The target is a RelE/ParE family toxin from a type II toxin-antitoxin system of Alphaproteobacteria. Its binding site combines a strand near the amino terminus with neighbouring strands, loops and helices. The binder is a 123-residue nanobody.

Target sequence: MWTVLYYNDRVRREIEEWPVGIYADFLRLVEWLEAEGLDLRMPHSRAMSGGLFELRCKGPEGIGRAFYCTQVGRELVILHSIVKKSQATPDRDLKLARRRLKEVQS

Starting nanobody: EVQVVESGGGLVQPGGSLRLSCAASGFTSSYTNYRMAWYRQAPGNQHERVAIIYPGGNTKYPDSVKGRFTISRDNAKNTGYLQMNSLKSEDTAVYYCARYVRDGKKRIGIIYWGQGTQVTVSS

Predicted structure:
Amino acid sequence: MWTVLYYNDRVRREIEEWPVGIYADFLRLVEWLEAEGLDLRMPHSRAMSGGLFELRCKGPEGIGRAFYCTQVGRELVILHSIVKKSQATPDRDLKLARRRLKEVQS
Amino acid sequence: EVQVVESGGGLVQPGGSLRLSCAASGFTSSYTNYRMAWYRQAPGNQHERVAIIYPGGNTKYPDSVKGRFTISRDNAKNTGYLQMNSLKSEDTAVYYCARYVRDGKKRIGIIYWGQGTQVTVSS
Repeated sequence: MWTVLYYNDRVRREIEEWPVGIYADFLRLVEWLEAEGLDLRMPHSRAMSGGLFELRCKGPEGIGRAFYCTQVGRELVILHSIVKKSQATPDRDLKLARRRLKEVQS
Repeated sequence: EVQVVESGGGLVQPGGSLRLSCAASGFTSSYTNYRMAWYRQAPGNQHERVAIIYPGGNTKYPDSVKGRFTISRDNAKNTGYLQMNSLKSEDTAVYYCARYVRDGKKRIGIIYWGQGTQVTVSS
């Protein structure tokens, strides 16, 4: 089983404030992450370069993305999240996720 | 509500020793056993984890500090420690405590980071 952690309390609060349908999907996908870890694949998770992964949540209200990485000891850290208003992921959000990835994997 | 505060940093000569403390407060009785780690960051460098202690008491260190650094904790005081011996100029950095906590009512844990304490090793 994999342990899932939020990078900090702000990440937790921001995800918990997602529209209820998207948040429900996030919680469902976290159950799969706990069971499968790195074996979770598209359409639910996408591997991005450099050890970054994207959990792909959706509900009636729209789309959420939770960026995560792994650590030794079967741990996953949710680094950052967005609720998408457009198809493109802003560069600032990707930079933040990658900075936090480097911090937790050092 | 939950807070983590580091202390014990300072200026020391090469070969010297320091003991860092990581005090935590604001936990409820519903939290499970926690894991704790120390990280450091020198200017211009990435964070490096220099010690971790698991709930069962097992510890791990990177080769750069193994044999010189010792992580420990006092659960009664809700405080963790990093004993740093045989300090080198390369150990100069801001040291951060990270405490990994899972509320027993929540499935997903949180990493709580302190603000850091400066360690400077200079001749």

Numbering runs sequentially along each chain, without an antibody scheme. At the start, Gly109 and Ile111 in the binder's third binding loop, CDR3, form backbone hydrogen bonds with the target strand carrying Val4 and Tyr6. Binder Arg35 and Arg107 add salt bridges.

Nothing here is measured: all structures and effects on binding are computed. Each candidate carries substitutions in the current lead, the best binder so far.

True or false: with Arg107→Asn and Ile108→Val, the nanobody binds about as well as the starting design?

Prediction: False; it binds worse. In CDR3, Arg107 forms salt bridges with target Glu31 and Glu34, while Ile108 rests against target Val4, Leu5, Tyr6, Phe26 and Val30. Lost charge or reduced packing could be responsible, but the candidate cannot be placed reliably.

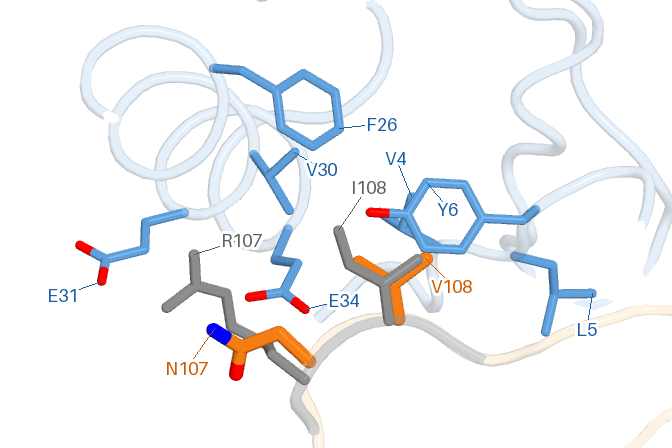
Arg107→Asn and Ile108→Val, with old side chains gray and new ones orange, near target Tyr6, Phe26, Glu31 and Glu34 in blue. Here and below, any dashes link polar atoms that lie close in one sampled model; the discussion ignores those that don't recur across predictions.

Suppose we introduce Arg35→Tyr, Arg107→Lys and Ile111→Val. What happens to binding?

Prediction: It decreases sharply, and no dependable structure emerges. Tyrosine cannot keep the salt bridge from CDR1 to target Glu75, and valine may reach target Leu5 and Val77 less well. Lysine does retain the positive charge at 107.

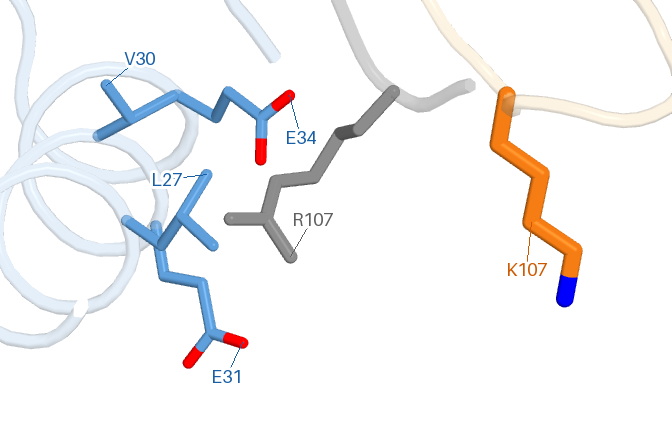
Arg107→Lys, overlaid on the lead's pose, near target Glu31 and Glu34.

Do Arg35→Met, Tyr100→Phe and Ile111→Val strengthen or weaken the complex?

Prediction: They weaken it greatly, leaving its geometry uncertain. CDR3's Tyr100, which lies against target Leu5, loses only a hydroxyl. As before, the candidate removes the charge at 35 and shortens Ile111, making either a suspect.

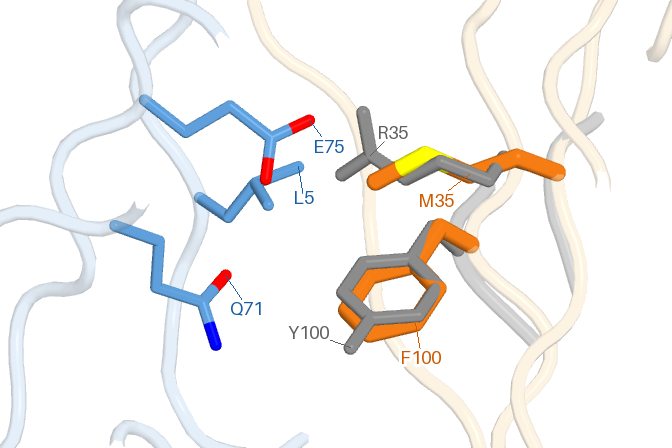
Arg35→Met and Tyr100→Phe, overlaid on the lead's pose, near target Leu5 and Glu75.

Is binding lost with Tyr54→Gln and Tyr100→Phe?

Prediction: No, it improves, and this becomes the current lead. Phe100 keeps the contact with target Leu5, suggesting that the ring suffices for this nonpolar partner. Position 54 in CDR2 has no stable contact before or after, so the contacts leave the gain unexplained.

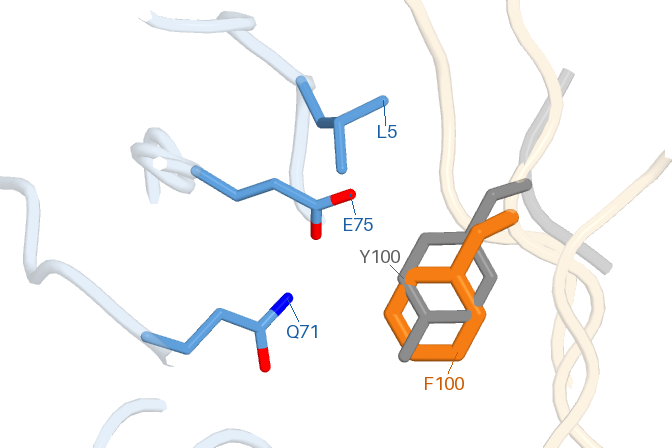
Tyr100→Phe beside target Leu5, Gln71 and Glu75.

Is the candidate with Arg102→Leu, Arg107→Asn and Gly109→Ile a worse binder than the current lead?

Prediction: Yes, far worse, and it sits differently. Arg102 only grazes target Thr3 and Glu34, whereas Leu102 meets target Leu5. Asn107 trades the salt bridges for target Leu5 and the Tyr6 backbone. Ile109 loses the bond to target Val4 and makes the contacts originally held by binder Ile111, suggesting that CDR3 slips by two residues.

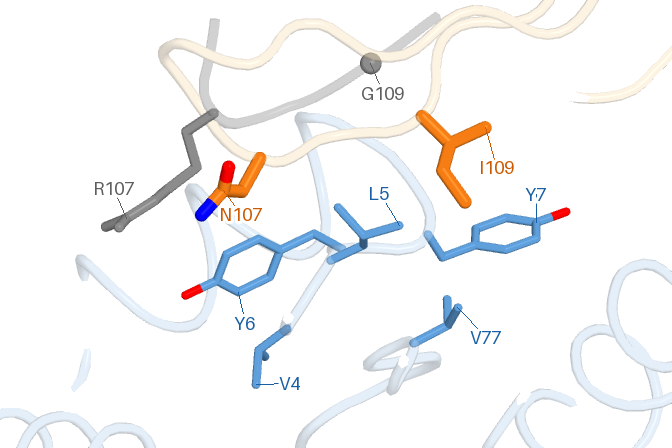
Arg107→Asn and Gly109→Ile near target Leu5, Tyr6 and Val77, with the lead overlaid on the new pose.

With Arg107→Ile and Gly109→Leu, does the nanobody bind less or more avidly?

Prediction: Much less avidly, with no trustworthy placement. Isoleucine cannot pair with target Glu31 and Glu34, and leucine may crowd the spot where glycine bonds to the target backbone.

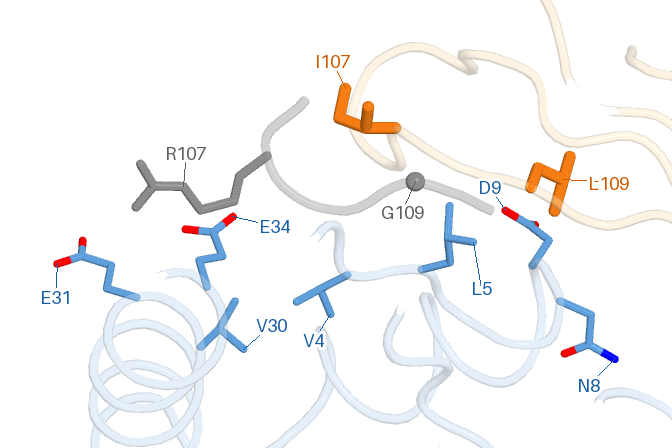
Arg107→Ile and Gly109→Leu, overlaid on the lead's pose, near target Val4, Glu31 and Glu34.

True or false: the candidate with Arg35→Ser and Ile110→Met and the current lead bind about equally?

Prediction: False; the candidate binds far better and takes the lead. Ser35 replaces the salt bridge to target Glu75 with hydrogen bonds, one involving backbone. In CDR3, flexible Met110 covers the same target residues as isoleucine: Tyr6, Asn8, Asp9 and Arg12. Binder Tyr39 now reaches target Glu103 and binder Ile52 reaches target Val72, although Arg107 packs less against target Glu34. The smaller serine may allow a closer fit, but either substitution could supply the gain.

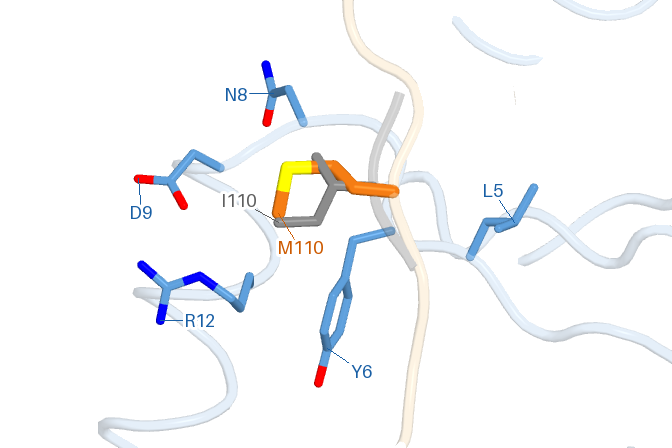
Ile110→Met beside target Tyr6, Asn8, Asp9 and Arg12.

What happens to binding if we introduce Ser35→Pro and Met110→Thr?

Prediction: It falls steeply. Proline, lacking both a hydroxyl and a backbone NH, loses the bonds to target Glu75, and the short Thr110 retains only target Asn8. The binder shifts, separating its Tyr39 from target Glu103.

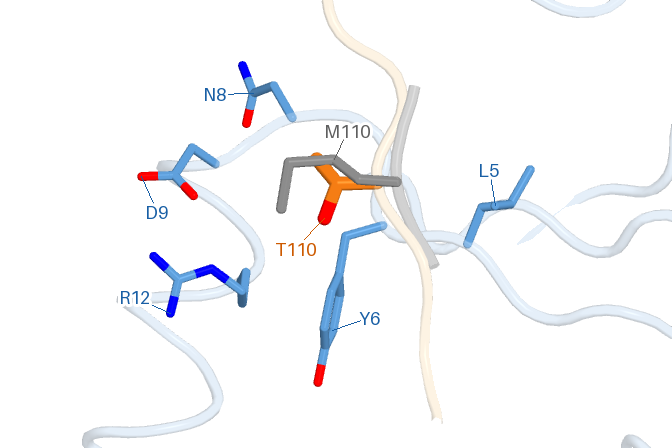
Met110→Thr beside target Tyr6, Asn8 and Arg12.

Do Ile108→Asn and Met110→Lys strengthen or weaken the complex?

Prediction: They weaken it severely, and its arrangement is unresolved. Polar asparagine probably suits the hydrophobic patch around target Phe26 and Val30 poorly, while lysine would bring positive charge near target Arg12.

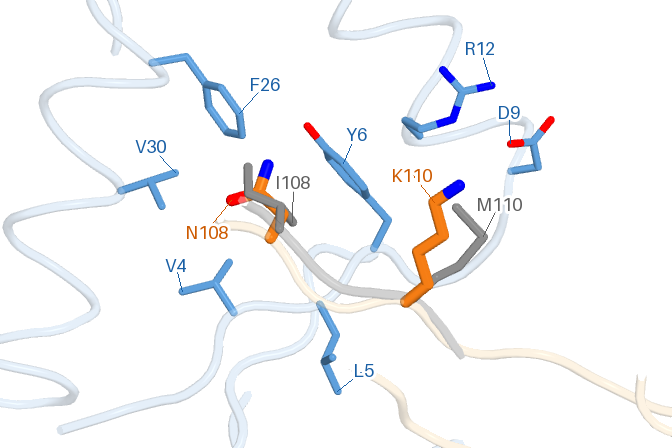
Ile108→Asn and Met110→Lys, overlaid on the lead's pose, near target Arg12, Phe26 and Val30.

Is binding lost with Ile52→Trp and Ile108→Trp?

Prediction: Yes, it declines greatly. In CDR2, Trp52 keeps target Val72 and adds Gln71, but binder Lys60 and Phe100 lose their respective contacts with those residues. Trp108 leaves most of the hydrophobic patch and touches only target Tyr6 and Arg12, suggesting that it is too bulky.

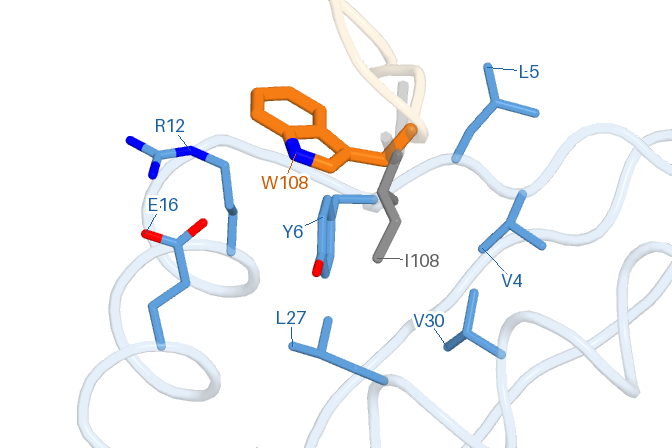
Ile108→Trp with target Tyr6, Arg12 and Val30.

Is the candidate with Lys60→Gly, Arg102→Tyr and Ile108→Met a worse binder than the current lead?

Prediction: Yes, much worse, without a reliable structure to show why. Glycine removes the CDR2 side chain resting on target Val72, and unbranched methionine may fit the hydrophobic patch less well. Arg102 has no persistent contact to lose.

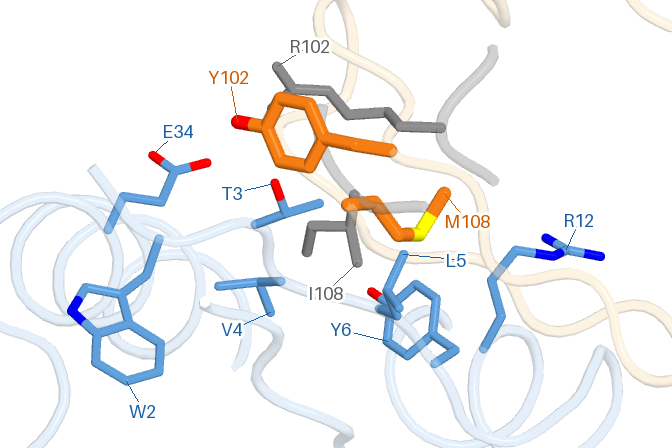
Ile108→Met and Arg102→Tyr, overlaid on the lead's pose, near target Thr3, Tyr6 and Glu34.

Do Ile108→Pro and Gly109→Val make the nanobody bind less or more avidly?

Prediction: Far less avidly, with no settled orientation. Proline restricts the backbone and valine adds bulk, so either could disturb CDR3's pairing with target Val4 and Tyr6.

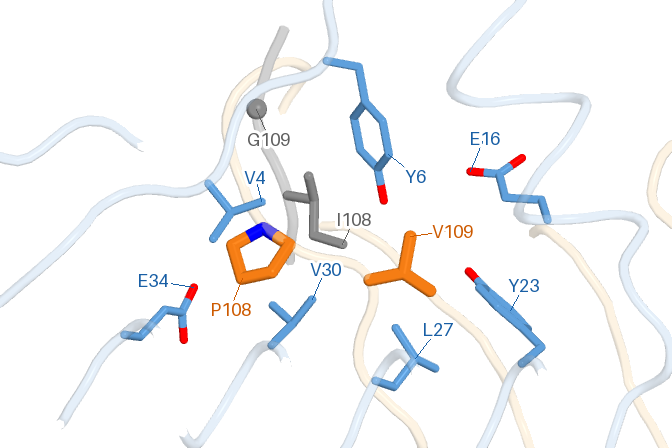
Ile108→Pro and Gly109→Val with target Val4, Tyr6 and Val30.

True or false: Tyr34→Phe and Met110→Phe leave binding about equal to the current lead's?

Prediction: False; binding is far worse, and the new contacts are uncertain. CDR1's Tyr34, which touches target Thr3, loses its hydroxyl. A rigid ring at 110 may follow the surface around target Tyr6 and Arg12 less readily than methionine.

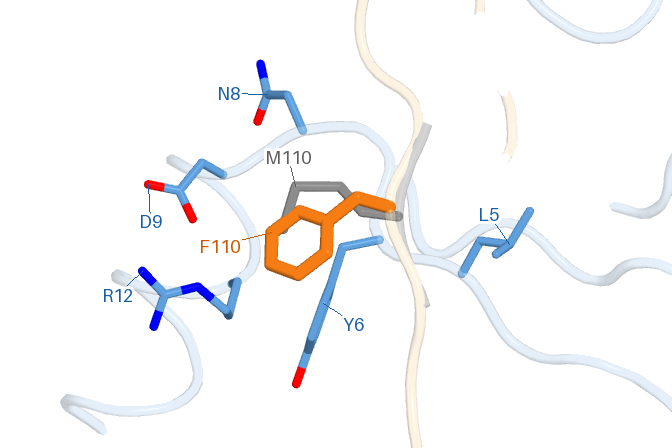
Met110→Phe with target Tyr6, Asn8 and Arg12.

Suppose we introduce Ile52→Arg, Ile108→Thr and Ile111→Leu. How does binding respond?

Prediction: It drops sharply, and no convincing complex forms in the model. Three nonpolar contacts may suffer: arginine brings charge to target Val72, threonine brings a hydroxyl to the hydrophobic patch, and leucine changes the shape facing target Tyr7 and Val77.

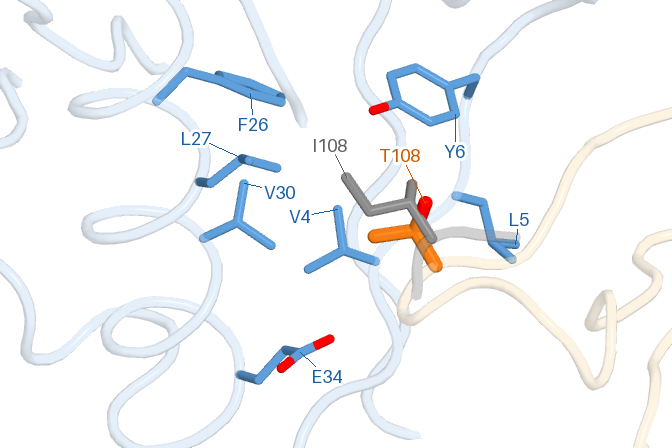
Ile108→Thr with target Val4, Phe26 and Val30.

Do Val101→Phe and Arg107→Tyr strengthen or weaken the complex?

Prediction: They weaken it greatly, leaving the binder's position in doubt. Tyrosine gives up the salt bridge to target Glu34. Val101 in CDR3 only brushes target Leu5, and a larger ring there might distort the loop.

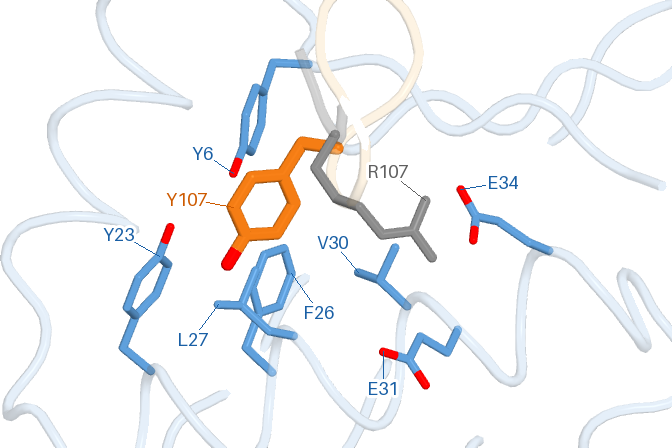
Arg107→Tyr, overlaid on the lead's pose, near target Val30, Glu31 and Glu34.

Is binding lost with Tyr34→Leu, Pro55→Arg and Ile108→Val?

Prediction: No, it increases, and this becomes the current lead. Leu34 keeps target Thr3 and adds nonpolar contact with target Leu5. In CDR2, Pro55 skims target Gly73 and Glu75, while Arg55 finds no lasting partner. Val108 holds the patch except for target Phe26, and binder Arg107 gains packing against target Leu27 and Val30. Valine also appears in the first candidate, so its value probably depends on the accompanying substitutions.

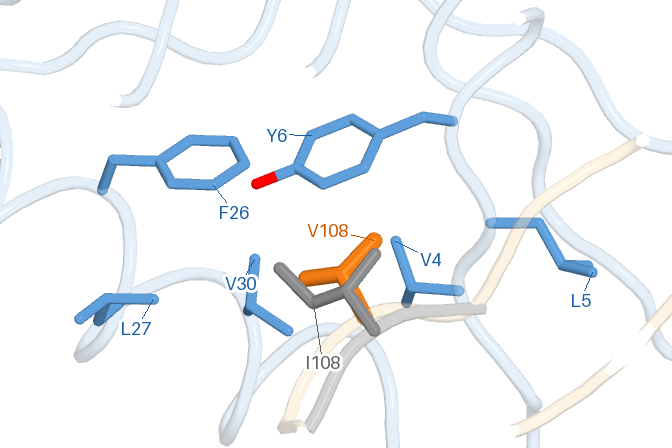
Ile108→Val beside target Tyr6, Phe26 and Val30.

Is the candidate with Lys60→Glu, Met110→Lys and Ile111→Val a worse binder than the current lead?

Prediction: Yes, far worse, and it cannot be positioned with confidence. It reverses the charge beside target Val72, adds charge near target Arg12 and shortens the side chain against target Tyr7 and Val77. Any of these could contribute.

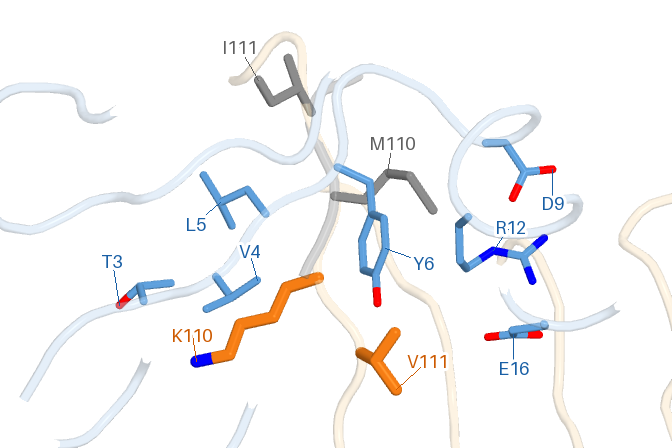
Met110→Lys and Ile111→Val with target Leu5, Tyr6 and Arg12.

With Asn33→His and Arg102→Lys, does the nanobody bind less or more avidly?

Prediction: About equally avidly, so the current lead stays. Neither residue at CDR1 position 33 engages the target consistently. Lys102 keeps the charge and firms up a glancing contact with target Thr3, without evident benefit.

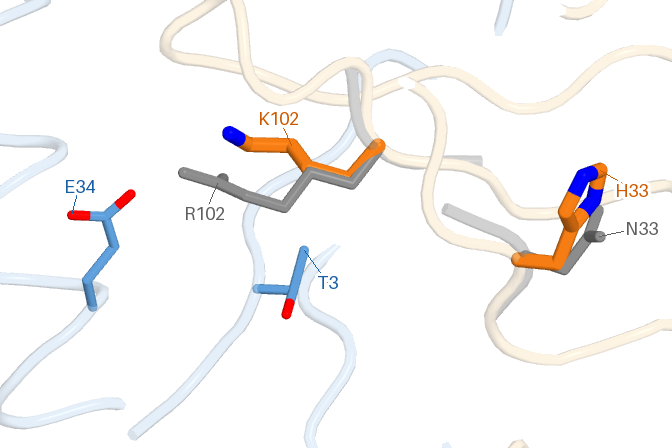
Asn33→His and Arg102→Lys with target Thr3 and Glu34.

True or false: the candidate with Ser35→Arg and Arg107→Tyr binds about as well as the current lead?

Prediction: False; it binds far worse. Arg35 regains its salt bridge to target Glu75 and bonds to target Gln71. Tyr107 hydrogen-bonds to target Glu31 but gives up target Leu27, Val30 and Glu34. The framework also loses contacts with target Val104 and Ser106 while gaining one with Gln105. The new bonds apparently fail to offset the losses.

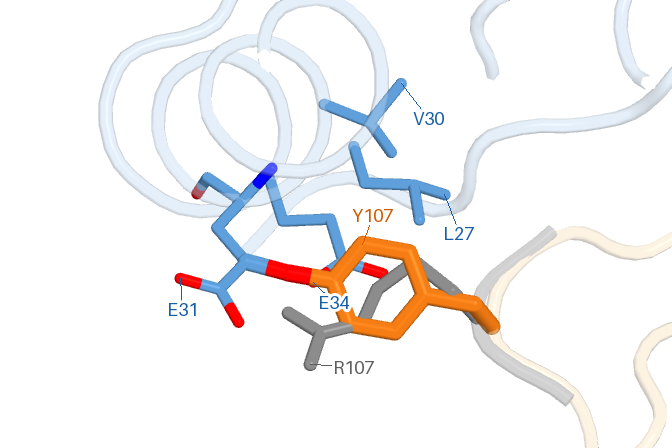
Arg107→Tyr beside target Leu27, Val30, Glu31 and Glu34.

The best design carries Tyr34→Leu, Arg35→Ser, Tyr54→Gln, Pro55→Arg, Tyr100→Phe, Ile108→Val and Ile110→Met. It is predicted to bind far better than the start, with a confidently modelled interface.

Final nanobody: EVQVVESGGGLVQPGGSLRLSCAASGFTSSYTNLSMAWYRQAPGNQHERVAIIQRGGNTKYPDSVKGRFTISRDNAKNTGYLQMNSLKSEDTAVYYCARFVRDGKKRVGMIYWGQGTQVTVSS

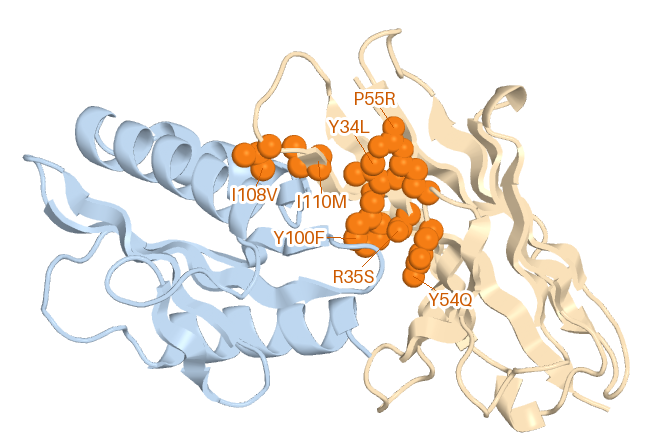
The final complex, with the target pale blue, the binder pale orange and side chains that differ from the start as orange spheres.

Every candidate combines substitutions, so preferences at single positions are inferences. The predictions favor a CDR3 that pairs with the target strand at Val4 and Tyr6. That means arginine at 107 for target Glu34, valine or isoleucine at 108 for the hydrophobic patch, glycine at 109, methionine or isoleucine at 110, and isoleucine at 111 against target Tyr7 and Val77.

Around this core, they favor binder Leu34 and Phe100 against target Leu5, and a small hydrogen-bonding serine at 35 for target Glu75. Binder Ile52, Gln54 and Lys60 cover target Val72, while framework Tyr39, His47 and Arg49 hold the target's carboxyl end and Trp113 meets target Tyr7. The predictions argue against replacing Arg107 or Ile111, adding bulk at 109, placing polar residues, proline, methionine or tryptophan at 108, and using threonine, lysine or phenylalanine at 110.